# Fitting a nanobody to a Pseudomonas DUF3630 protein

How do you grip a surface where charged and oily side chains sit side by side? Covering an oily patch is usually favorable, but covering a charge strips away water that something must replace. That was the problem posed by this site on a DUF3630 domain-containing protein from Pseudomonas.

Here was the target: MKQLEFEKVGDINSFFPYLCVYFKGESEPFMDVGISEKGVIEFTFYPSKKNVVLSISQWEELSARAQVFLMAELRNKEFE

And here was the starting binder, a nanobody: EVQLVESGGGLVQAGGSLRLSCVASGITLGNNEHAWYRQPPGNERDWVATIVEDLSAYADSVKGRFTVSRDNAKNTLYLQMNSLEPEDTATYYCWDFDRDIWGQGTLVTVSS

Predicted starting complex, target first:
Amino acid sequence: MKQLEFEKVGDINSFFPYLCVYFKGESEPFMDVGISEKGVIEFTFYPSKKNVVLSISQWEELSARAQVFLMAELRNKEFE
Amino acid sequence: EVQLVESGGGLVQAGGSLRLSCVASGITLGNNEHAWYRQPPGNERDWVATIVEDLSAYADSVKGRFTVSRDNAKNTLYLQMNSLEPEDTATYYCWDFDRDIWGQGTLVTVSS
């Protein structure tokens, strides 16, 4: 099972950055973690010709990283 | 030279405790994202815990037993492991998110 990699990406048109998620060694992300204007985590899975398969451990990691990402970004905006 | 070096692993009886250290050199840990992973013998590397600033998250299998922390004065990341079980036997790695750098790992063996 390939390791997940996360990359925070700025978006000029959004209040929050988003967190791109890759399988290690692949050049394109398969999904991202975004934050809505109301501070809600949103997962966006990109269309692909092949299935995305995650282990339960990878799912836990993704979910936890998304929550940490949200909390960190809300804190950053609070102190701006 | 940038490196992360884990230490503190060893043999421990089930129910025991162990604290792992990950000392960074060539970089400052600061408030950046860092994590612990573990690789059980013959298995894939699994996520254990993450810390960003003062926020932390844990895999369900270790919640309530493991605590990740950071001491910036010592440039060191810690993993406190309590109530250890044989299933916790693995090589533990620390990881720096921004630079995608791993330590060499430290072996934890939990005997019954």
């Amino acid at each position: 099972m390939k390791q997940l990699e996360f990359e925070k990406v700025g978006d000029i048109n959004s209040f929050f950055p988003y967190l791109c998620v890759y399988f290690k060694g692949e050049s394109e992300p398969f999904m991202d973690v975004g934050i809505s204007e109301k501070g809600v985590i949103e997962f966006t899975f990109y269309p692909s010709k092949k299935n995305v398969v995650l282990s339960i451990s990878q799912w836990e990691e993704l979910s936890a990283r998304a929550q940490v990402f949200l909390m960190a970004e809300l804190r950053n905006k609070e102190f701006e | 030279e940038v490196q992360l070096v884990e230490s503190g692993g060893g043999l421990v009886q089930a129910g025991g405790s162990l604290r792992l250290s990950c000392v960074a050199s060539g970089i400052t840990l600061g408030n950046n994202e860092h994590a612990w992973y573990r690789q059980p013998p013959g298995n894939e590397r699994d996520w254990v815990a993450t810390i960003v600033e003062d926020l932390s998250a844990y895999a369900d299998s270790v919640k309530g037993r493991f605590t990740v922390s950071r001491d910036n004065a010592k440039n060191t990341l810690y993993l406190q492991m309590n109530s250890l079980e044989p299933e916790d036997t693995a090589t533990y790695y620390c990881w720096d998110f921004d630079r995608d750098i791993w330590g060499q790992g430290t072996l934890v063996t939990v005997s019954s």

Every structure and outcome you'll meet came from a structural model, so treat them as plausible predictions that nobody has measured. Residues are numbered sequentially along each chain, without antibody conventions. Each variant carried one swap and was compared with the parent sequence, meaning the best design up to that point.

## 1. E53Y

Relative to the parent sequence, E53Y made the nanobody an equivalent binder, by prediction. The swap traded an acid for an aromatic ring in CDR2, the second binding loop. Neither version could be placed reliably on the target, so there were no contacts to compare, and the starting design stayed.

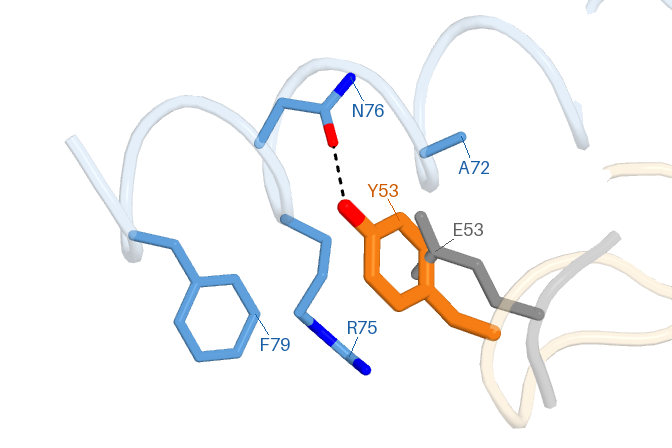
E53Y, with the old side chain in gray, the new one in orange, and target Ala72, Arg75, Asn76 and Phe79 in blue. Throughout, dashed lines are the polar contacts of just the one model drawn; the text follows the consensus of the predictions, so the two can differ.

## 2. D54P

Predicted binding strength for the D54P variant was lower than for the parent sequence. Proline removed a charge from CDR2 and restricted its backbone. With both placements uncertain, contacts couldn't explain the loss. Asp54 stayed.

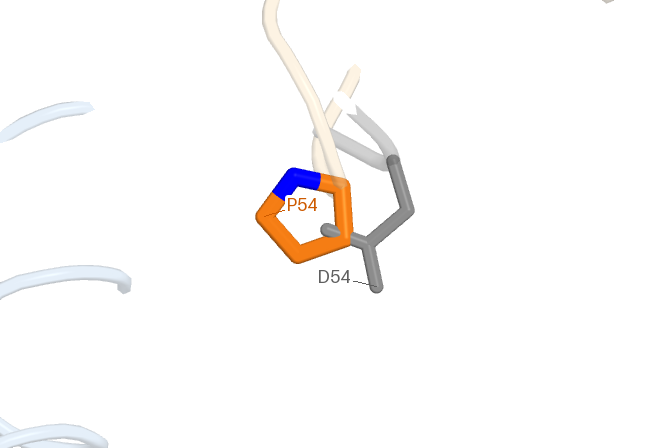
D54P, with the old binder laid onto the new pose and no target residue near enough to draw.

## 3. D100F

Honestly, the D100F mutant looked like an improvement in the model. The nanobody now had a credible position on the target, with Phe100, in CDR3, resting against target Glu5. An aspartate there might have repelled that glutamate, whereas a neutral ring could lie along its carbon stem. This variant became the parent sequence.

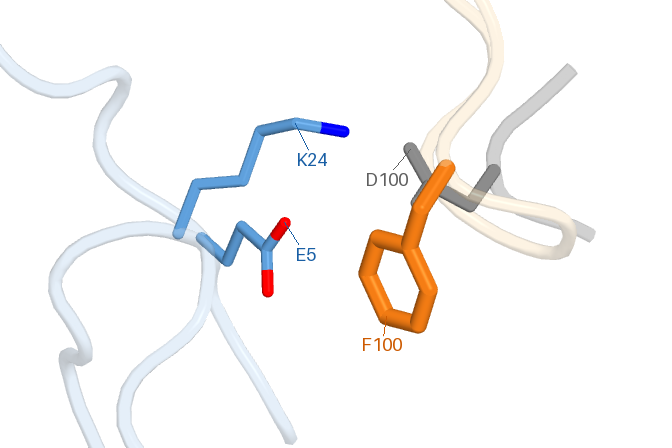
D100F beside target Glu5 and Lys24.

## 4. T50N

Had T50N gone ahead, the parent sequence would have been the better predicted binder by far. Thr50, in CDR2, had no consistent contact with the target, yet asparagine left the whole placement uncertain. Perhaps the branched threonine supported the loop's shape, but the contacts offered no answer.

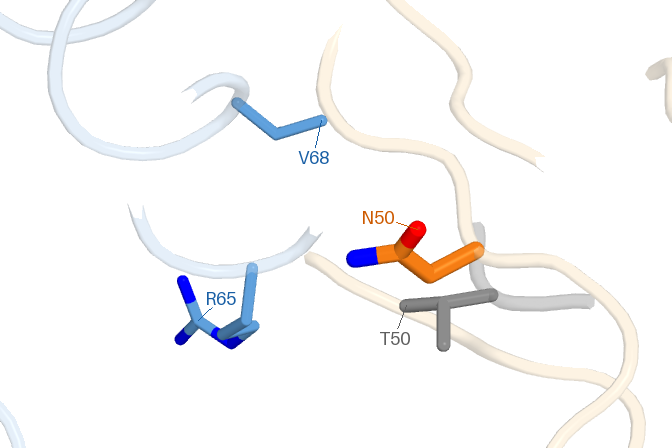
T50N with target Arg65 and Val68.

## 5. L55Q

Relative to the parent sequence, L55Q made the nanobody a far poorer predicted binder. Leu55, in CDR2, had nestled against Val68, Met71 and Ala72, an oily patch on the target's helix. With glutamine, no dependable binding arrangement emerged, probably because a polar amide gave up water there and got little back.

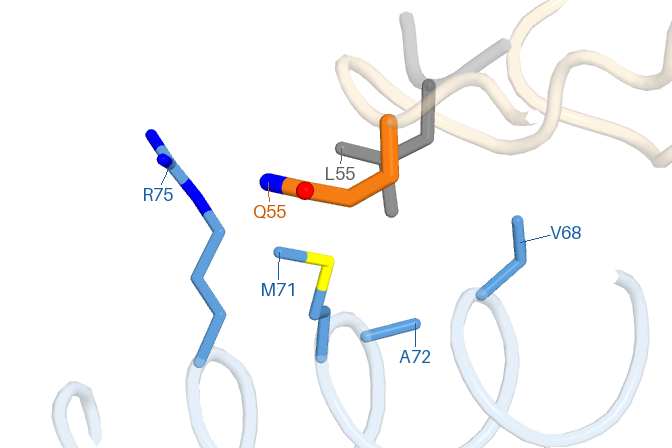
L55Q with target Val68, Met71, Ala72 and Arg75.

## 6. E53Y

Computed binding strength for the E53Y variant was far lower than for the parent sequence, which now carried Phe100. Binder Glu53 had formed a salt bridge with target Arg75. Neutral tyrosine couldn't, and the placement became unreliable. Why had the same swap been harmless earlier? Presumably the starting design had no settled interface to lose.

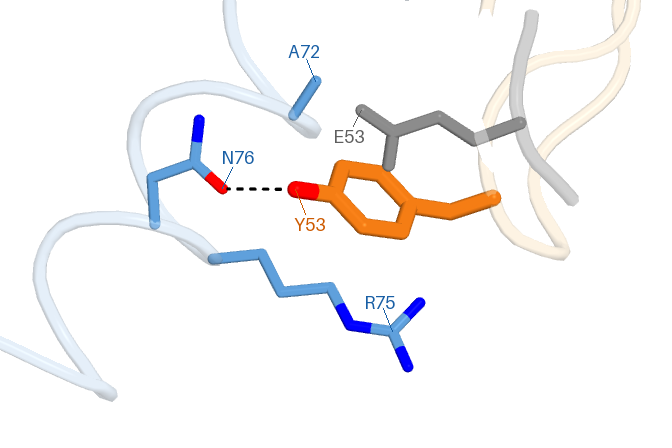
E53Y with target Ala72, Arg75 and Asn76.

## 7. L55N

Frankly, the L55N mutant looked like a big step backward in the predictions. Leucine's fit against target Val68, Met71 and Ala72 gave way to an ill-defined complex. Asparagine is close to leucine in size, which suggested that this patch needed nonpolar character as well as bulk.

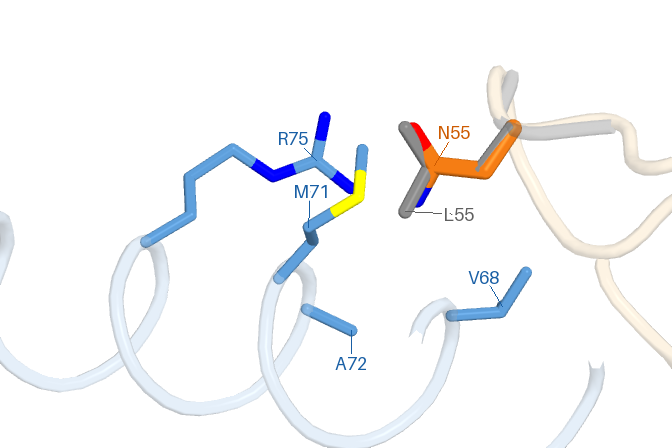
The L55N variant laid onto the earlier design's pose, with target Val68, Met71, Ala72 and Arg75.

## 8. A59H

Had A59H been adopted, predicted binding would have fallen far below that of the parent sequence. Ala59, at the end of CDR2, only grazed target Glu60, and with histidine the nanobody had no clear seat. The ring may have been too large for the space, though so light a contact was thin evidence.

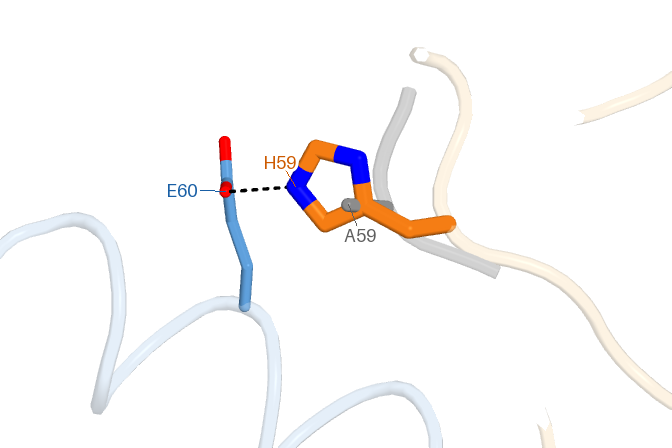
A59H near target Glu60.

## 9. E33R

Relative to the parent sequence, E33R made the nanobody a much poorer binder in the model. Glu33, in CDR1, had lain against target Arg65 and formed a salt bridge with it. Reversing the charge would have set one arginine against another, a likely reason why no convincing complex remained.

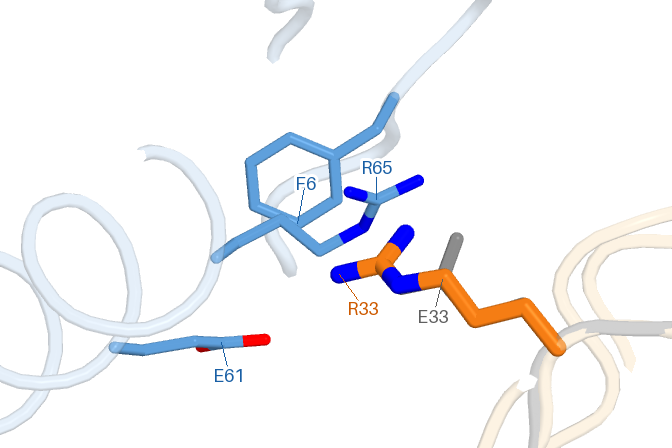
The E33R variant laid onto the earlier design's pose, with target Phe6, Glu61 and Arg65.

## 10. E53F

Expected binding strength for the E53F variant was far lower than for the parent sequence. The salt bridge from CDR2 to target Arg75 went, along with any trustworthy placement. An aromatic ring can stack on arginine, but here phenylalanine, like tyrosine, seemed no substitute for a negative charge.

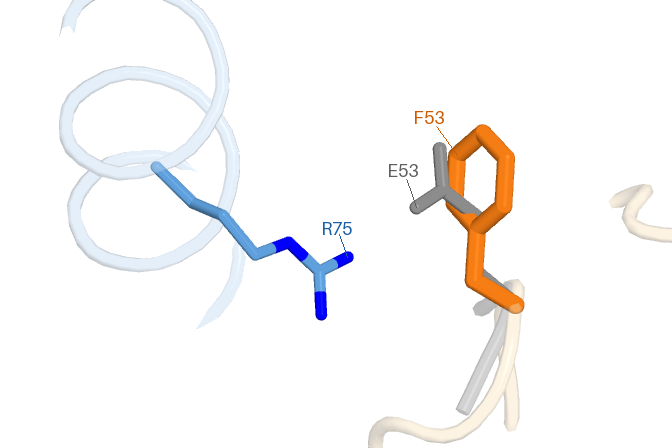
The E53F variant laid onto the earlier design's pose, with target Arg75.

## 11. E53A

The E53A mutant looked like a step backward in predicted binding. Alanine removed the bridge to target Arg75 without adding bulk, and the placement again became doubtful. The loss was milder than with the rings, so I'd infer that the charge mattered and that extra size added a penalty. Glu53 stayed.

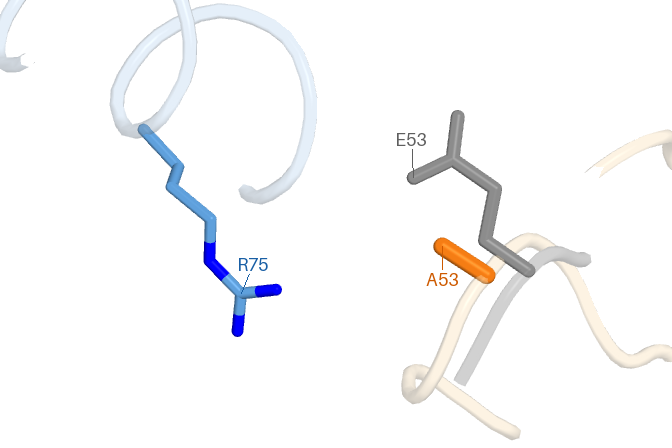
E53A with target Arg75.

## 12. W95Y

With W95Y in place, the parent sequence was predicted to be far outperformed. Trp95, in CDR3, had leaned on target Gln3 and Lys24. Tyr95 kept Gln3, gave up Lys24, and both pressed against and hydrogen-bonded to Glu5. A smaller ring tipped with a hydroxyl apparently suited this polar spot. The swap was carried forward alongside D100F.

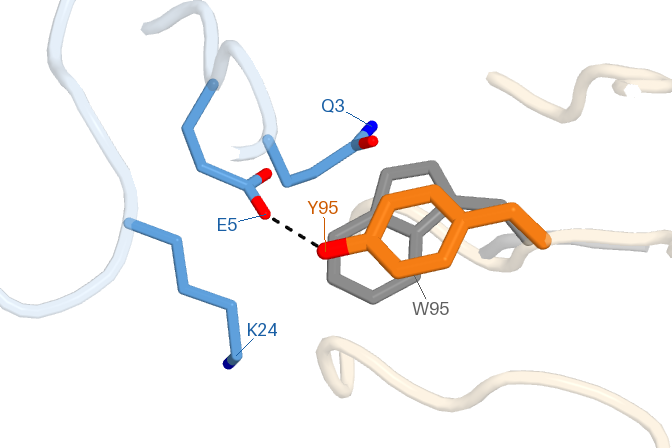
W95Y among target Gln3, Glu5 and Lys24.

## 13. F97Y

Relative to the new parent sequence, F97Y made the nanobody a far poorer predicted binder. Either CDR3 ring touched target Phe6, and tyrosine added a hydrogen bond to target Glu61. Elsewhere, binder Ala57 met target Ala64, but binder Tyr95 lost its packing against Glu5. Accommodating the hydroxyl may have shifted the interface, costing more than the new bond repaid.

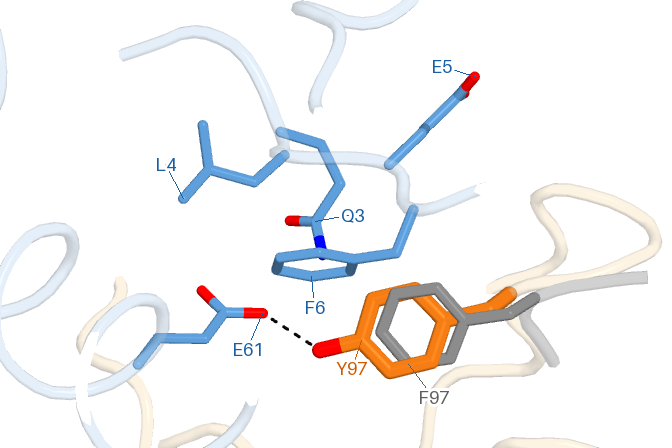
F97Y with target Gln3, Leu4, Glu5, Phe6 and Glu61.

## 14. S56P

Modelled binding strength for the S56P variant was higher than for the parent sequence. Serine and proline alike only brushed target Val68, but nearby binder Val52 gained a contact with target Arg65. Proline may therefore have acted indirectly, stiffening CDR2 in a useful shape. This variant became the parent sequence.

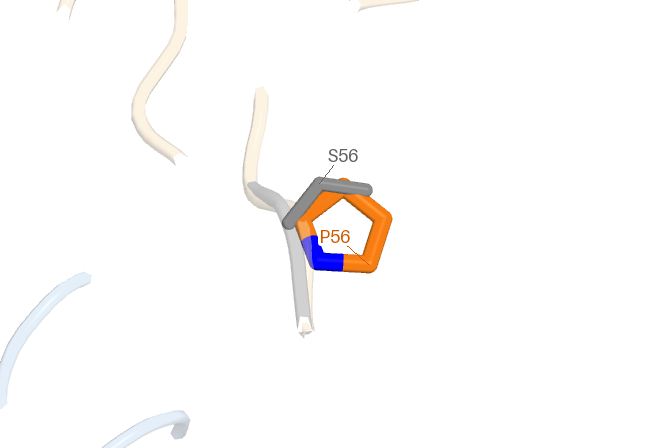
S56P, with no target residue near enough to draw.

## 15. F97Y

Honestly, the F97Y mutant looked like a large predicted setback with Pro56 present too. The ring again kept target Phe6 and gained a hydrogen bond to Glu61. However, binder Val52 lost target Arg65, and binder Tyr95 lost both its packing and its hydrogen bond with Glu5. Seeing Tyr95 disturbed twice strengthened the case that the hydroxyl upset neighboring contacts.

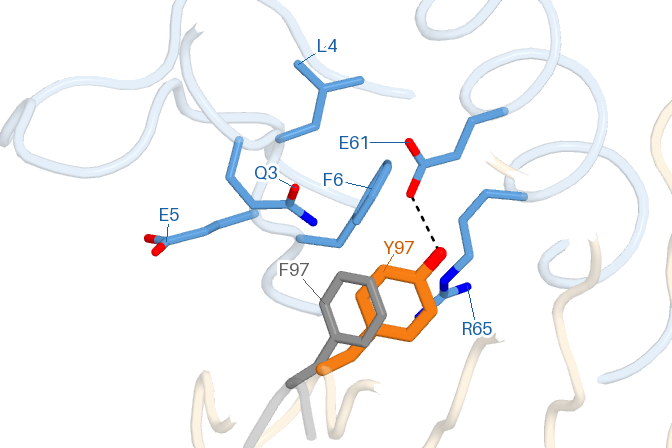
F97Y with target Gln3, Leu4, Glu5, Phe6, Glu61 and Arg65.

## 16. V52L

Had V52L gone ahead, the parent sequence would have remained the better predicted binder. Val52, in CDR2, touched target Arg65 and Val68, while leucine kept only Val68. New contacts from binder Tyr37 to target Gln3 and from binder Glu44 to target Met1 apparently didn't compensate. Both side chains are oily, so shape was the likely difference.

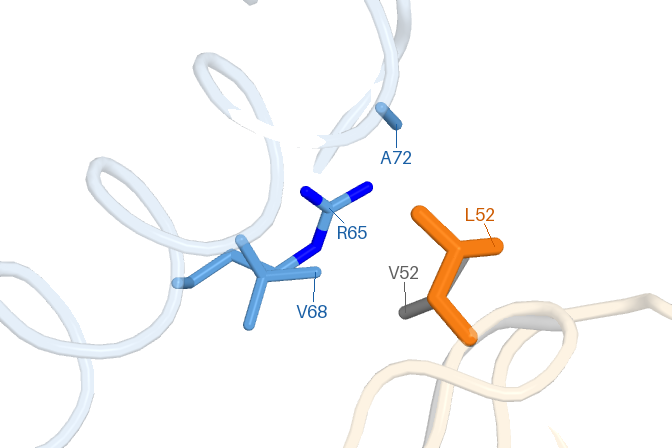
V52L beside target Arg65, Val68 and Ala72.

## 17. L55E

Relative to the parent sequence, L55E made the nanobody a far weaker binder, as computed. Leu55 had reached target Val68, Met71, Ala72 and Arg75, and glutamate kept only the first two. Binder Asp54 also lost its salt bridge to Arg75, and binder Val52 came away from Arg65 and Val68. Even with an arginine nearby, this patch seemed to disfavor an acid, as it had the amides.

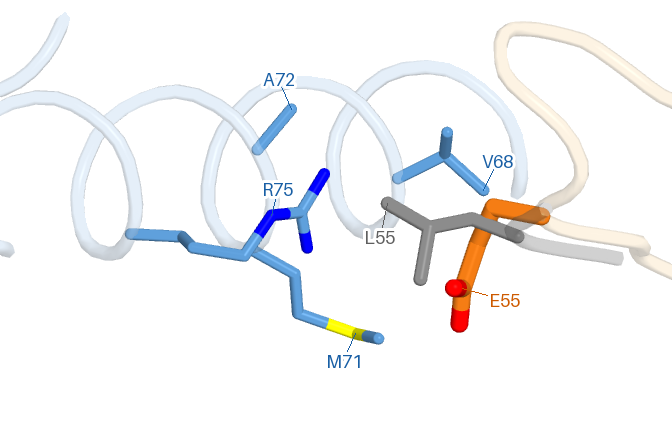
L55E with target Val68, Met71, Ala72 and Arg75.

## 18. Y95K

Predicted binding strength for the Y95K variant was far lower than for the parent sequence. Lysine made a salt bridge with target Glu5 and hydrogen bonds to Gln3 and the backbone of Leu4. But the ring's packing against Gln3 and Glu5 vanished, as did binder Tyr37's hydrogen bond to Gln3. Pairing charges probably couldn't repay the loss of a flat, rigid surface.

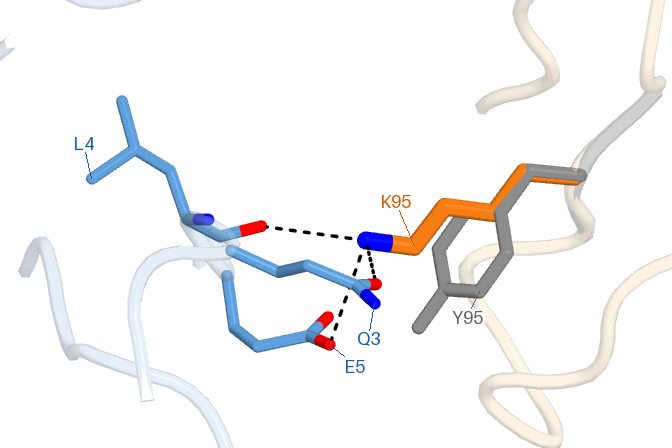
Y95K beside target Gln3, Leu4 and Glu5.

## 19. Y95H

The Y95H mutant looked like a step backward in the model. Histidine kept the hydrogen bond to target Glu5 but lacked tyrosine's snug fit against Gln3 and Glu5, although binder Tyr37 and Phe97, respectively, picked up contacts with those residues. Tyrosine's advantage seemed to lie in packing and hydrogen bonding at once, and it stayed.

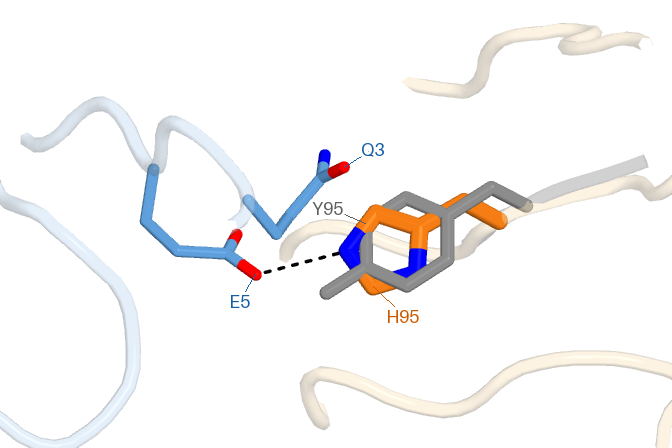
Y95H beside target Gln3 and Glu5.

## What the predictions favored

The best design overall carried S56P, W95Y and D100F. It had a confidently modelled interface and was predicted to bind far better than the starting nanobody.

Here was its sequence: EVQLVESGGGLVQAGGSLRLSCVASGITLGNNEHAWYRQPPGNERDWVATIVEDLPAYADSVKGRFTVSRDNAKNTLYLQMNSLEPEDTATYYCYDFDRFIWGQGTLVTVSS

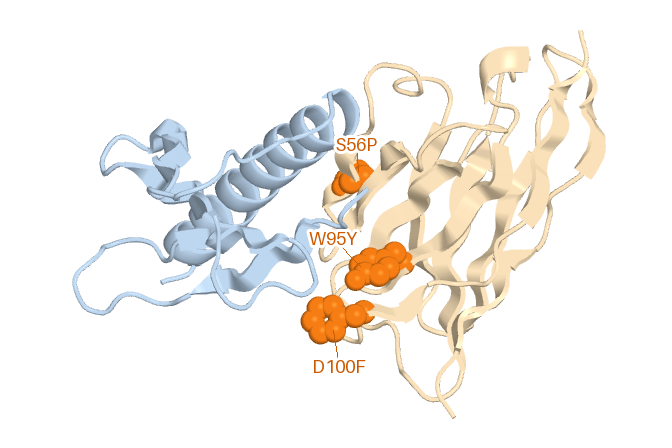
The whole final complex, with the target in pale blue, the binder in pale orange, and the side chains from S56P, W95Y and D100F as orange spheres.

So what did this target want? Along its helix, the predictions favored an oily center flanked by acids. Binder Leu55 covered target Val68, Met71 and Ala72, with compact Val52 alongside. Binder Glu33 paired with target Arg65, and Glu53 and Asp54 with target Arg75. Proline was preferred at binder position 56, possibly for loop shape.

Around the target's first strand, they favored particular rings on the binder: Tyr95 against target Gln3 and Glu5, Phe97 against Phe6, and Phe100 against Glu5. The nanobody's framework also made contact, including Tyr37 with target Gln3 and Glu61, Trp47 with the helix, and Trp102 with Gln3, though no variant tested those positions.

As for what to avoid in the binder, the predictions argued against polar side chains at 55, losing the acid at 53, reversing the charge at 33, enlarging 52 or 59, and asparagine at 50. They also argued against buying a hydrogen bond or salt bridge at the expense of existing packing, as Tyr97 and Lys95 both appeared to do.